Q: The target is a GIY-YIG nuclease family protein: MPIYFTYLLECSDGSYYAGWTSDPDRRLAEHRRGQGSRYTRSRRPLRLVYTAPYATRSEAMKAERALKRLSHAQKRSLAETQELNS

The starting antibody Fv, numbered sequentially along each chain, is: VH: QVQLQQPGAELVKPGASVKLSCKASGYSSTYYHTNWVKQRPGQGLEWIGNVKADGSKINYNEKFKNKATLTVDTSSSTAYMQLSSLTSDDSAFYYCVRSFGDLFPYWGQGTLVTVSA VL: EIVMTQAAPSVPVTPGESVSISCRSSKSLFRLVLGFLLNWFLQRPGQSPQLLIYRASNRFSGVPDRFSGSGSETAFTLRTSRVEAEDVGVYYCMQGHESPRTFGSGTKLELK

The predicted pose of the binder on its target:
Amino acid sequence: MPIYFTYLLECSDGSYYAGWTSDPDRRLAEHRRGQGSRYTRSRRPLRLVYTAPYATRSEAMKAERALKRLSHAQKRSLAETQELNS
Amino acid sequence: QVQLQQPGAELVKPGASVKLSCKASGYSSTYYHTNWVKQRPGQGLEWIGNVKADGSKINYNEKFKNKATLTVDTSSSTAYMQLSSLTSDDSAFYYCVRSFGDLFPYWGQGTLVTVSA
Amino acid sequence: EIVMTQAAPSVPVTPGESVSISCRSSKSLFRLVLGFLLNWFLQRPGQSPQLLIYRASNRFSGVPDRFSGSGSETAFTLRTSRVEAEDVGVYYCMQGHESPRTFGSGTKLELK
Repeated sequence: MPIYFTYLLECSDGSYYAGWTSDPDRRLAEHRRGQGSRYTRSRRPLRLVYTAPYATRSEAMKAERALKRLSHAQKRSLAETQELNS
Repeated sequence: QVQLQQPGAELVKPGASVKLSCKASGYSSTYYHTNWVKQRPGQGLEWIGNVKADGSKINYNEKFKNKATLTVDTSSSTAYMQLSSLTSDDSAFYYCVRSFGDLFPYWGQGTLVTVSA
Repeated sequence: EIVMTQAAPSVPVTPGESVSISCRSSKSLFRLVLGFLLNWFLQRPGQSPQLLIYRASNRFSGVPDRFSGSGSETAFTLRTSRVEAEDVGVYYCMQGHESPRTFGSGTKLELK
């Protein structure tokens, strides 16, 4: 049974892209090849700075919407907190 | 489904060391940690520490930082915990657990370590 | 570190009863977006722990819907309706909020 993830991707312009996936490594690679989204195609994605697990796709999708509503400062705080509490 | 294989038992002498293994099989994400949890027979659970899948970060419970050493062998998908200077207090079940952040879904069956003179 | 308290060491039950098990944390378990990082595990006799509930109220895959979790901040409850024989074992709460991860002392569910 797969684990689903939401994630934040740090881009070269300092912005964060929010998404969900069943495979964060594969998804990062897709973004870097320009096959992820229109947003990241025009911004060089640098690295995954936040991932959060979910037992279902539905939960991951709901959480992605919550991530997209966050301010830039809140997204940065999530990344920093994950680094401290991993 | 991820399966974590641990040896069933280890019998060791006081003062010695033992290295416990946790071999993963099945499909899994690359964004995980291997955790180790101690349980004395008939007693509760204590988190020992974890190690990131690529071995790049290790976190120890302060209580165990001078007892346990956590490592990984990425080529074999095997995590290890070495317990040093064994005493009777170290006699317990030791579980490996694959976690994804706060989610602790996959537990090994545990290795019973018995420290006997 | 966060202290997890399960005040009841055991709860005797009759099959078909509903039961609640409590857990308190010494600190709020809130994380932005994630909610309250409180997990419940069941350890049946002779088995390793299994995940029942994560983030206070989410049932893990394959867990019967007679199990539910609730609570917020520092006070959490696991409830099981219509207790069955396979529900016998020790229930542990665990906080996933910070390192080190810490468990409650366990609550043993026993059939009469």

A: All structures here, and all verdicts on whether a swap helps, harms or maintains binding, come from computation rather than measurement.

Q: What does light-chain p.Phe60Met, in CDR-L2, do in the first round?

A: Predicted affinity is about the same, so the starting design remains the template. Phenylalanine rests against target Ala55; the more flexible methionine also reaches target Met1, without evident benefit.

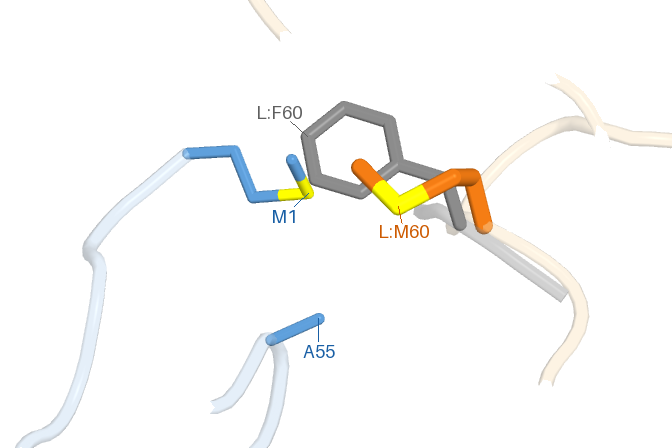
Light-chain p.Phe60Met beside target Met1 and Ala55, with the old side chain gray, the new one orange and target residues blue. Here and below, any dashes link polar atoms that lie close in one sampled model; the text goes by what most predictions agree on, which may be fewer bonds.

Q: And light-chain p.Asn58Asp, in the same loop?

A: Predicted binding hardly changes, and the swap is dropped. Asparagine only grazes target Glu59. Aspartate puts a negative charge near that acid, but any repulsion appears to be tolerated.

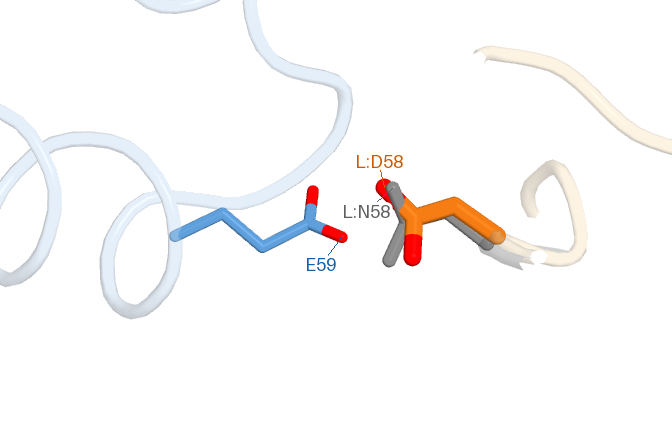
Light-chain p.Asn58Asp beside target Glu59.

Q: What about light-chain p.His97Leu, in CDR-L3?

A: It is predicted to leave binding much as it is, so histidine stays. Histidine brushes target Asn85, while leucine finds no lasting partner, suggesting this side chain contributes little.

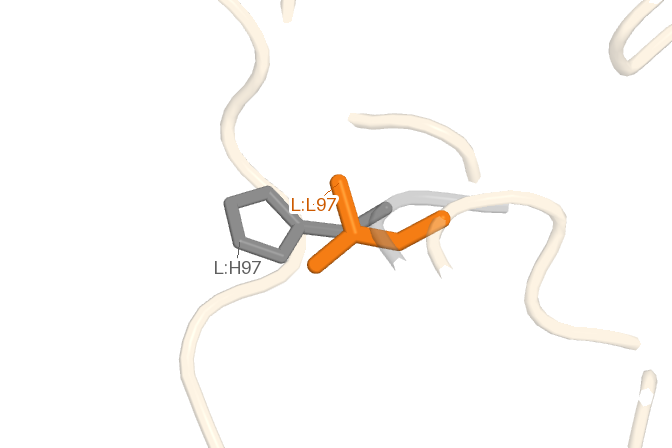
Light-chain p.His97Leu, with no target residue near enough to show.

Q: How does light-chain p.Arg31Trp fare in CDR-L1?

A: Predicted affinity is similar, and the template stands. Arginine lies against target Thr81, and the broad tryptophan ring covers Asn85 too. Meanwhile, heavy-chain Lys57 loses its hydrogen bond to target Ser86, possibly offsetting the added contact.

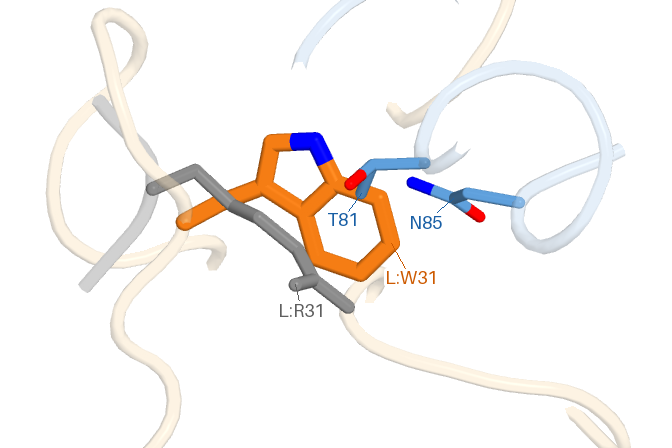
Light-chain p.Arg31Trp with target Thr81 and Asn85.

Q: What comes of light-chain p.Glu98Asp, in CDR-L3?

A: No real change in binding is predicted, so glutamate remains. The swap shortens the side chain while preserving its charge, and both acids merely skim target Asn85.

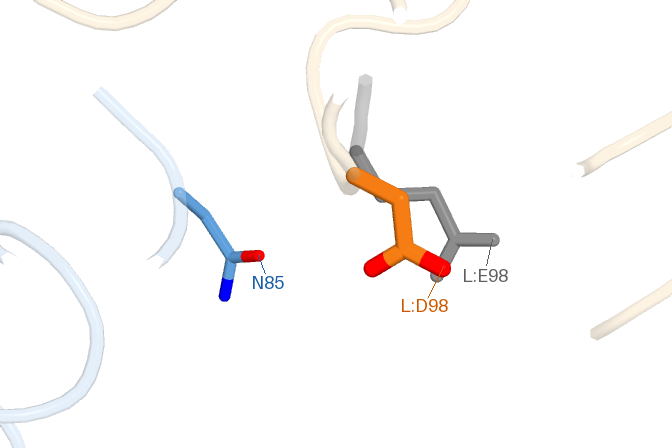
Light-chain p.Glu98Asp near target Asn85.

Q: And light-chain p.Ser61Ala, in CDR-L2?

A: Predicted affinity holds about level, and serine stays. With or without the hydroxyl, this residue scarcely meets target Met1.

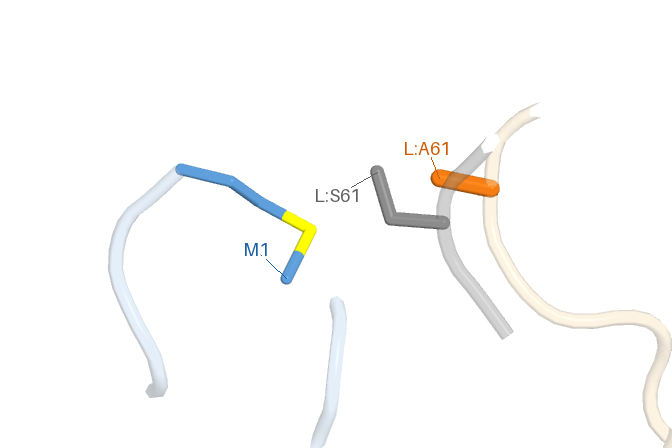
Light-chain p.Ser61Ala near target Met1.

Q: What happens with light-chain p.Leu34Pro, in CDR-L1?

A: Binding is predicted to be comparable, so the swap is set aside. Leucine sits loosely by target Tyr50, Ala52 and Tyr54. Proline, which restricts the backbone, settles against Ala52, and the backbone of light-chain Val33 gains a hydrogen bond to target Tyr50. The contacts do not explain why this brings no gain.

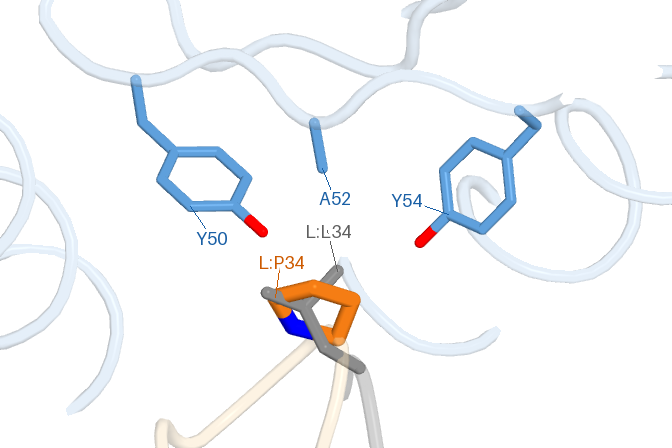
Light-chain p.Leu34Pro with target Tyr50, Ala52 and Tyr54.

Q: And light-chain p.Leu32Phe, in the same loop?

A: This is predicted to boost binding, and it becomes the template. Both residues sit against target Leu70, Gln74 and Leu78, but the larger ring plausibly covers this mostly nonpolar patch more fully. Neighbouring light-chain Val33 also gains contact with target Leu78, while heavy-chain Lys57 loses its hydrogen bond to target Ser86.

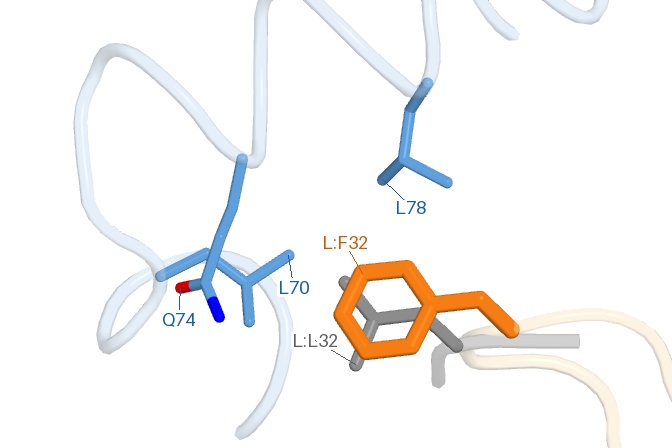
Light-chain p.Leu32Phe with target Leu70, Gln74 and Leu78.

Q: What does light-chain p.Val33Phe do next door?

A: Predicted affinity is higher, so the template now carries both phenylalanines. With light-chain Phe32 in place, valine engages only target Leu78, whereas phenylalanine also reaches Ala66, Leu67 and Leu70. Burying more of this hydrophobic, largely helical surface is the likely reason. Shifts elsewhere may contribute: heavy-chain Tyr27 now touches and hydrogen-bonds to target Asp23, and heavy-chain Thr30 settles against target Asp25.

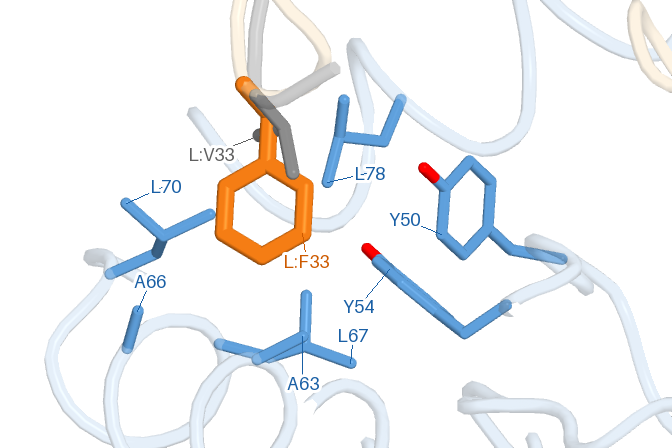
Light-chain p.Val33Phe among target residues including Ala66, Leu67, Leu70 and Leu78.

Q: How about light-chain p.Arg101Lys, in CDR-L3?

A: Predicted binding is essentially unchanged, and the swap is not kept. Arginine grazes target Asn85, and lysine, also positive, makes only glancing contact with Asn85 and Ser86.

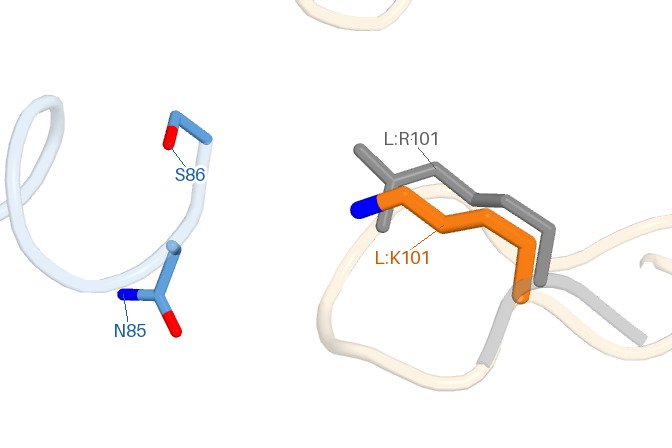
Light-chain p.Arg101Lys near target Asn85 and Ser86.

Q: What does the round with heavy-chain p.Tyr31Arg, in CDR-H1, show?

A: Predicted affinity stays close to the template's, so tyrosine remains. Its ring lies against target Pro24, Asp25 and Leu48; arginine contacts Pro24 and Thr51 and forms a salt bridge with Asp25. Heavy-chain Thr30 loses its packing and backbone hydrogen bond with that aspartate, so the changes may cancel.

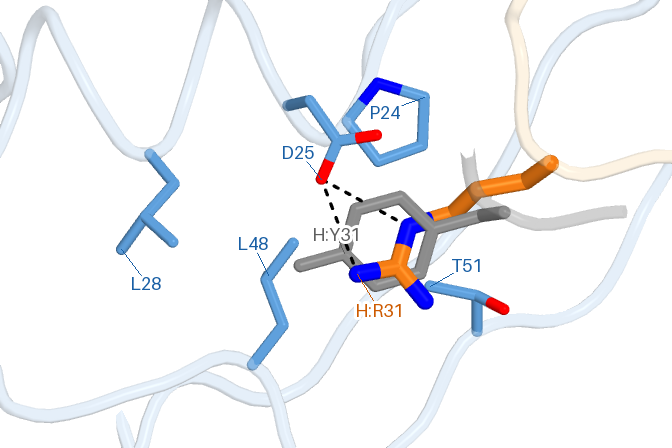
Heavy-chain p.Tyr31Arg with target Pro24, Asp25, Leu28, Leu48 and Thr51.

Q: And light-chain p.Arg101Tyr, back in CDR-L3?

A: It is predicted to improve binding and joins the template. Direct contacts do not explain this: arginine hardly reaches target Asn85, and tyrosine has no consistent target partner. Heavy-chain Ser29 gains contact with target Pro24, but that also happens with the lysine swap here, and heavy-chain Lys57 loses a hydrogen bond to target Ser86. An indirect effect on loop shape is possible, though speculative.

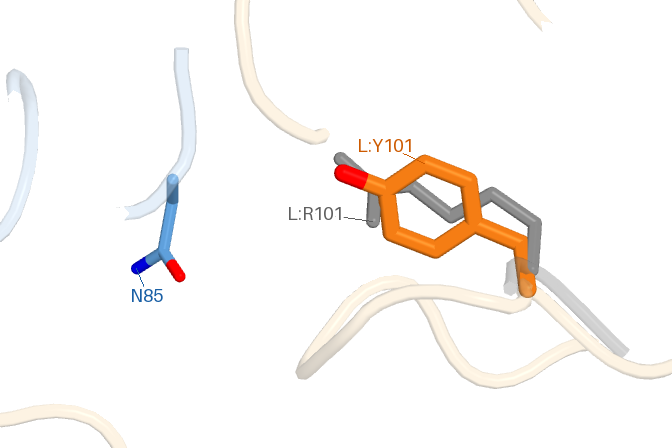
Light-chain p.Arg101Tyr with target Asn85.

Q: What about light-chain p.Phe60Ile, in CDR-L2?

A: Little difference in binding is predicted, and phenylalanine stays. In this template it contacts target Ile3 and Ala55, while isoleucine meets Met1 instead. Light-chain Ser61 loses its target contacts, and heavy-chain Pro105 picks up target Met1. Together with the methionine result, this suggests several hydrophobic shapes fit.

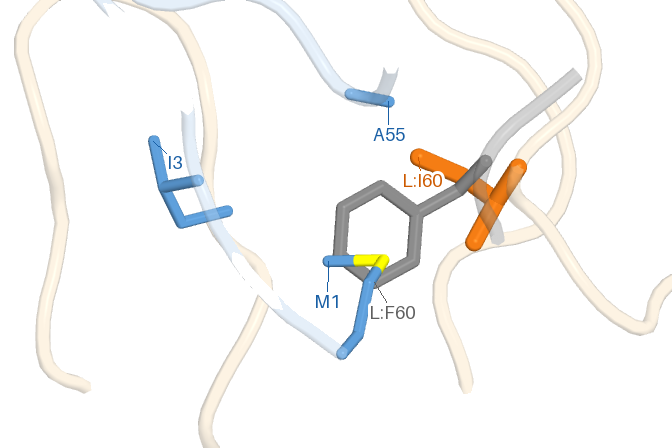
Light-chain p.Phe60Ile with target Met1, Ile3 and Ala55.

Q: How does heavy-chain p.Tyr27Lys fare in CDR-H1?

A: Predicted affinity barely moves, leaving the template as it is. Tyrosine leans on target Asp23 and hydrogen-bonds to it; lysine makes no stable contact despite its complementary charge. The tyrosine's interaction therefore seems dispensable.

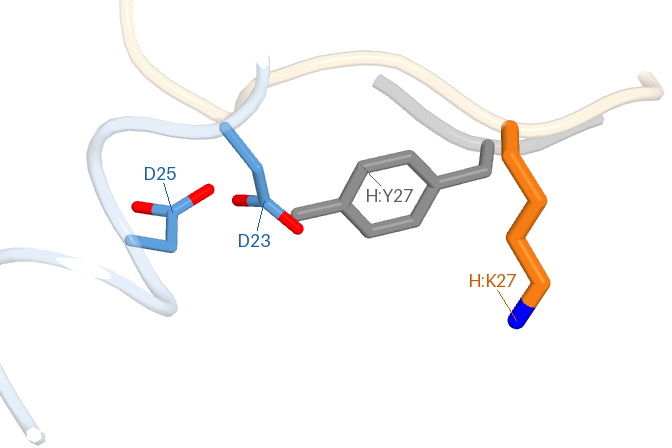
Heavy-chain p.Tyr27Lys near target Asp23 and Asp25.

Q: And heavy-chain p.Lys57Arg, in CDR-H2?

A: The swap is predicted to be roughly neutral for binding and is dropped. Lysine now only brushes target Ser86. Arginine rests against it, hydrogen-bonds to it and forms a salt bridge with target Glu83. Losses elsewhere may balance this: heavy-chain Ser29 leaves target Pro24, and light-chain Asn58 loses a hydrogen bond to target Glu59.

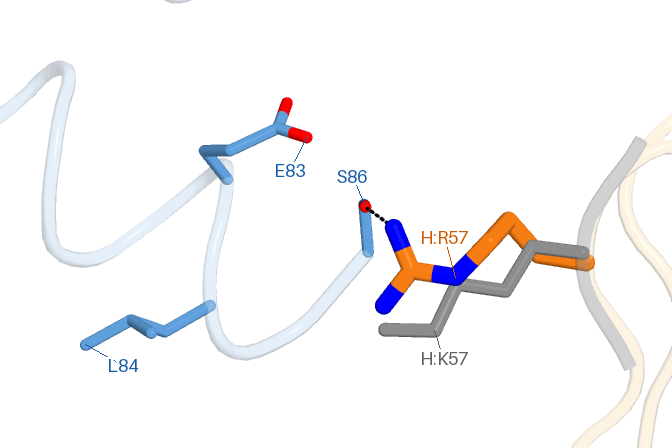
Heavy-chain p.Lys57Arg with target Glu83, Leu84 and Ser86.

Q: What follows from heavy-chain p.Ser29Ala, in CDR-H1?

A: Predicted binding is much the same, so serine is retained. Serine contacts target Pro24, whereas alanine just skims Asp25. Heavy-chain Tyr31 trades target Leu48 for Phe5, one nonpolar partner for another.

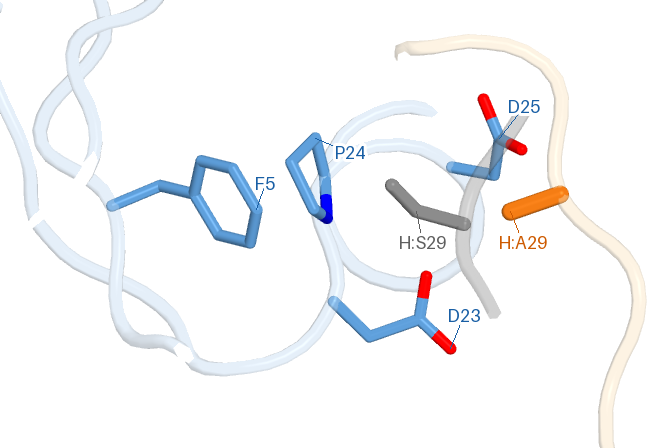
Heavy-chain p.Ser29Ala with target Phe5, Asp23, Pro24 and Asp25.

Q: And heavy-chain p.Tyr31His, in that loop?

A: Affinity is predicted to be about equal, and tyrosine stays. The smaller ring preserves tyrosine's contacts with target Pro24 and Leu48, and hydrogen-bonds to Asp25 instead of lying against it. Like arginine, it combines packing with a polar group, which may be sufficient here.

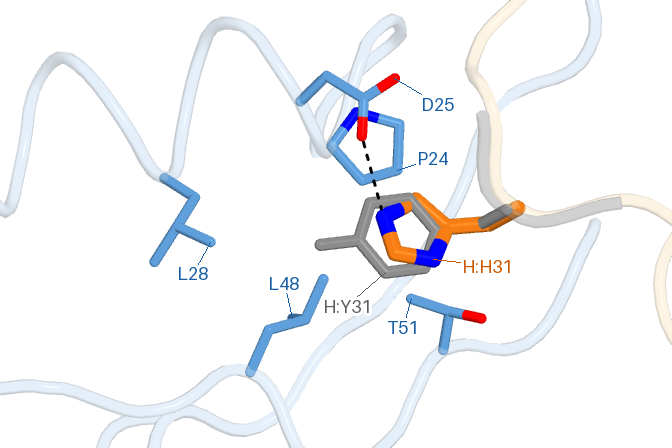
Heavy-chain p.Tyr31His with target Pro24, Asp25, Leu28, Leu48 and Thr51.

Q: What does light-chain p.Asn58Arg do in CDR-L2?

A: Predicted affinity shows no clear shift, and the template is kept. Asparagine hydrogen-bonds to target Glu59; arginine forms a salt bridge with it and lies against target Tyr54. Since aspartate also makes little difference in the starting design, charge here seems unimportant, perhaps because water screens it.

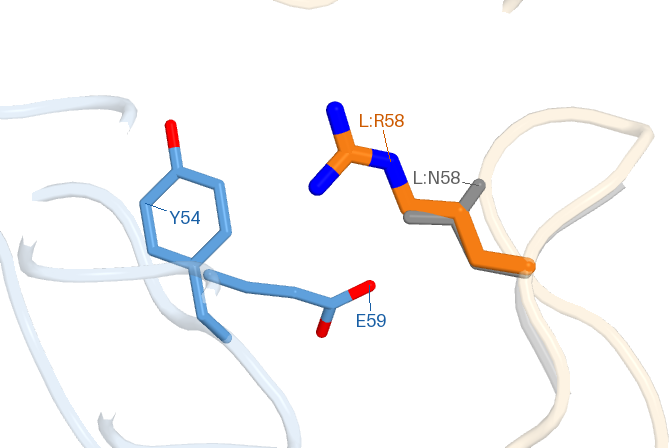
Light-chain p.Asn58Arg with target Tyr54 and Glu59.

Q: Which design is best overall?

A: It is light-chain p.Leu32Phe/p.Val33Phe/p.Arg101Tyr, with the heavy chain unchanged. Its predicted affinity is far higher than the starting design's, and its interface is modelled with confidence. Its sequence is: VH: QVQLQQPGAELVKPGASVKLSCKASGYSSTYYHTNWVKQRPGQGLEWIGNVKADGSKINYNEKFKNKATLTVDTSSSTAYMQLSSLTSDDSAFYYCVRSFGDLFPYWGQGTLVTVSA VL: EIVMTQAAPSVPVTPGESVSISCRSSKSLFRFFLGFLLNWFLQRPGQSPQLLIYRASNRFSGVPDRFSGSGSETAFTLRTSRVEAEDVGVYYCMQGHESPYTFGSGTKLELK

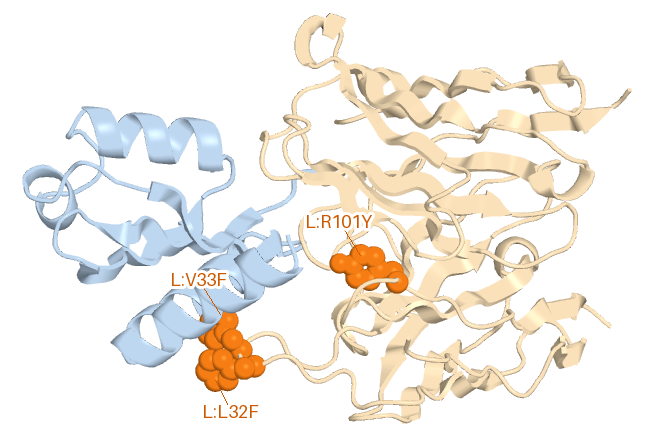
The final complex, with the target pale blue, the binder pale orange and side chains that differ from the start as orange spheres.

Q: What does this target want from a binder?

A: The predictions favor large hydrophobic side chains, specifically phenylalanine, at light-chain positions 32 and 33, covering target Ala66, Leu67, Leu70, Gln74 and Leu78. They also favor tyrosine over arginine or lysine at light-chain position 101, for unclear reasons.

In the model, heavy-chain Phe100 and Leu103 cover a second nonpolar patch around target Ile3 and Pro53, while light-chain Tyr54 and Arg55 hydrogen-bond to the target backbone and heavy-chain Thr30 to target Asp25. No swap tests these positions, so their importance is inferred. Heavy-chain position 31 accepts tyrosine, histidine or arginine, and light-chain position 60 accepts phenylalanine, methionine or isoleucine.

No swap is predicted to clearly impair binding, so the main thing to avoid is assuming that another contact means a gain. New salt bridges to target Asp25, Glu59 and Glu83 all leave predicted affinity about level; the predictions instead favor fuller coverage of the leucine-rich patch.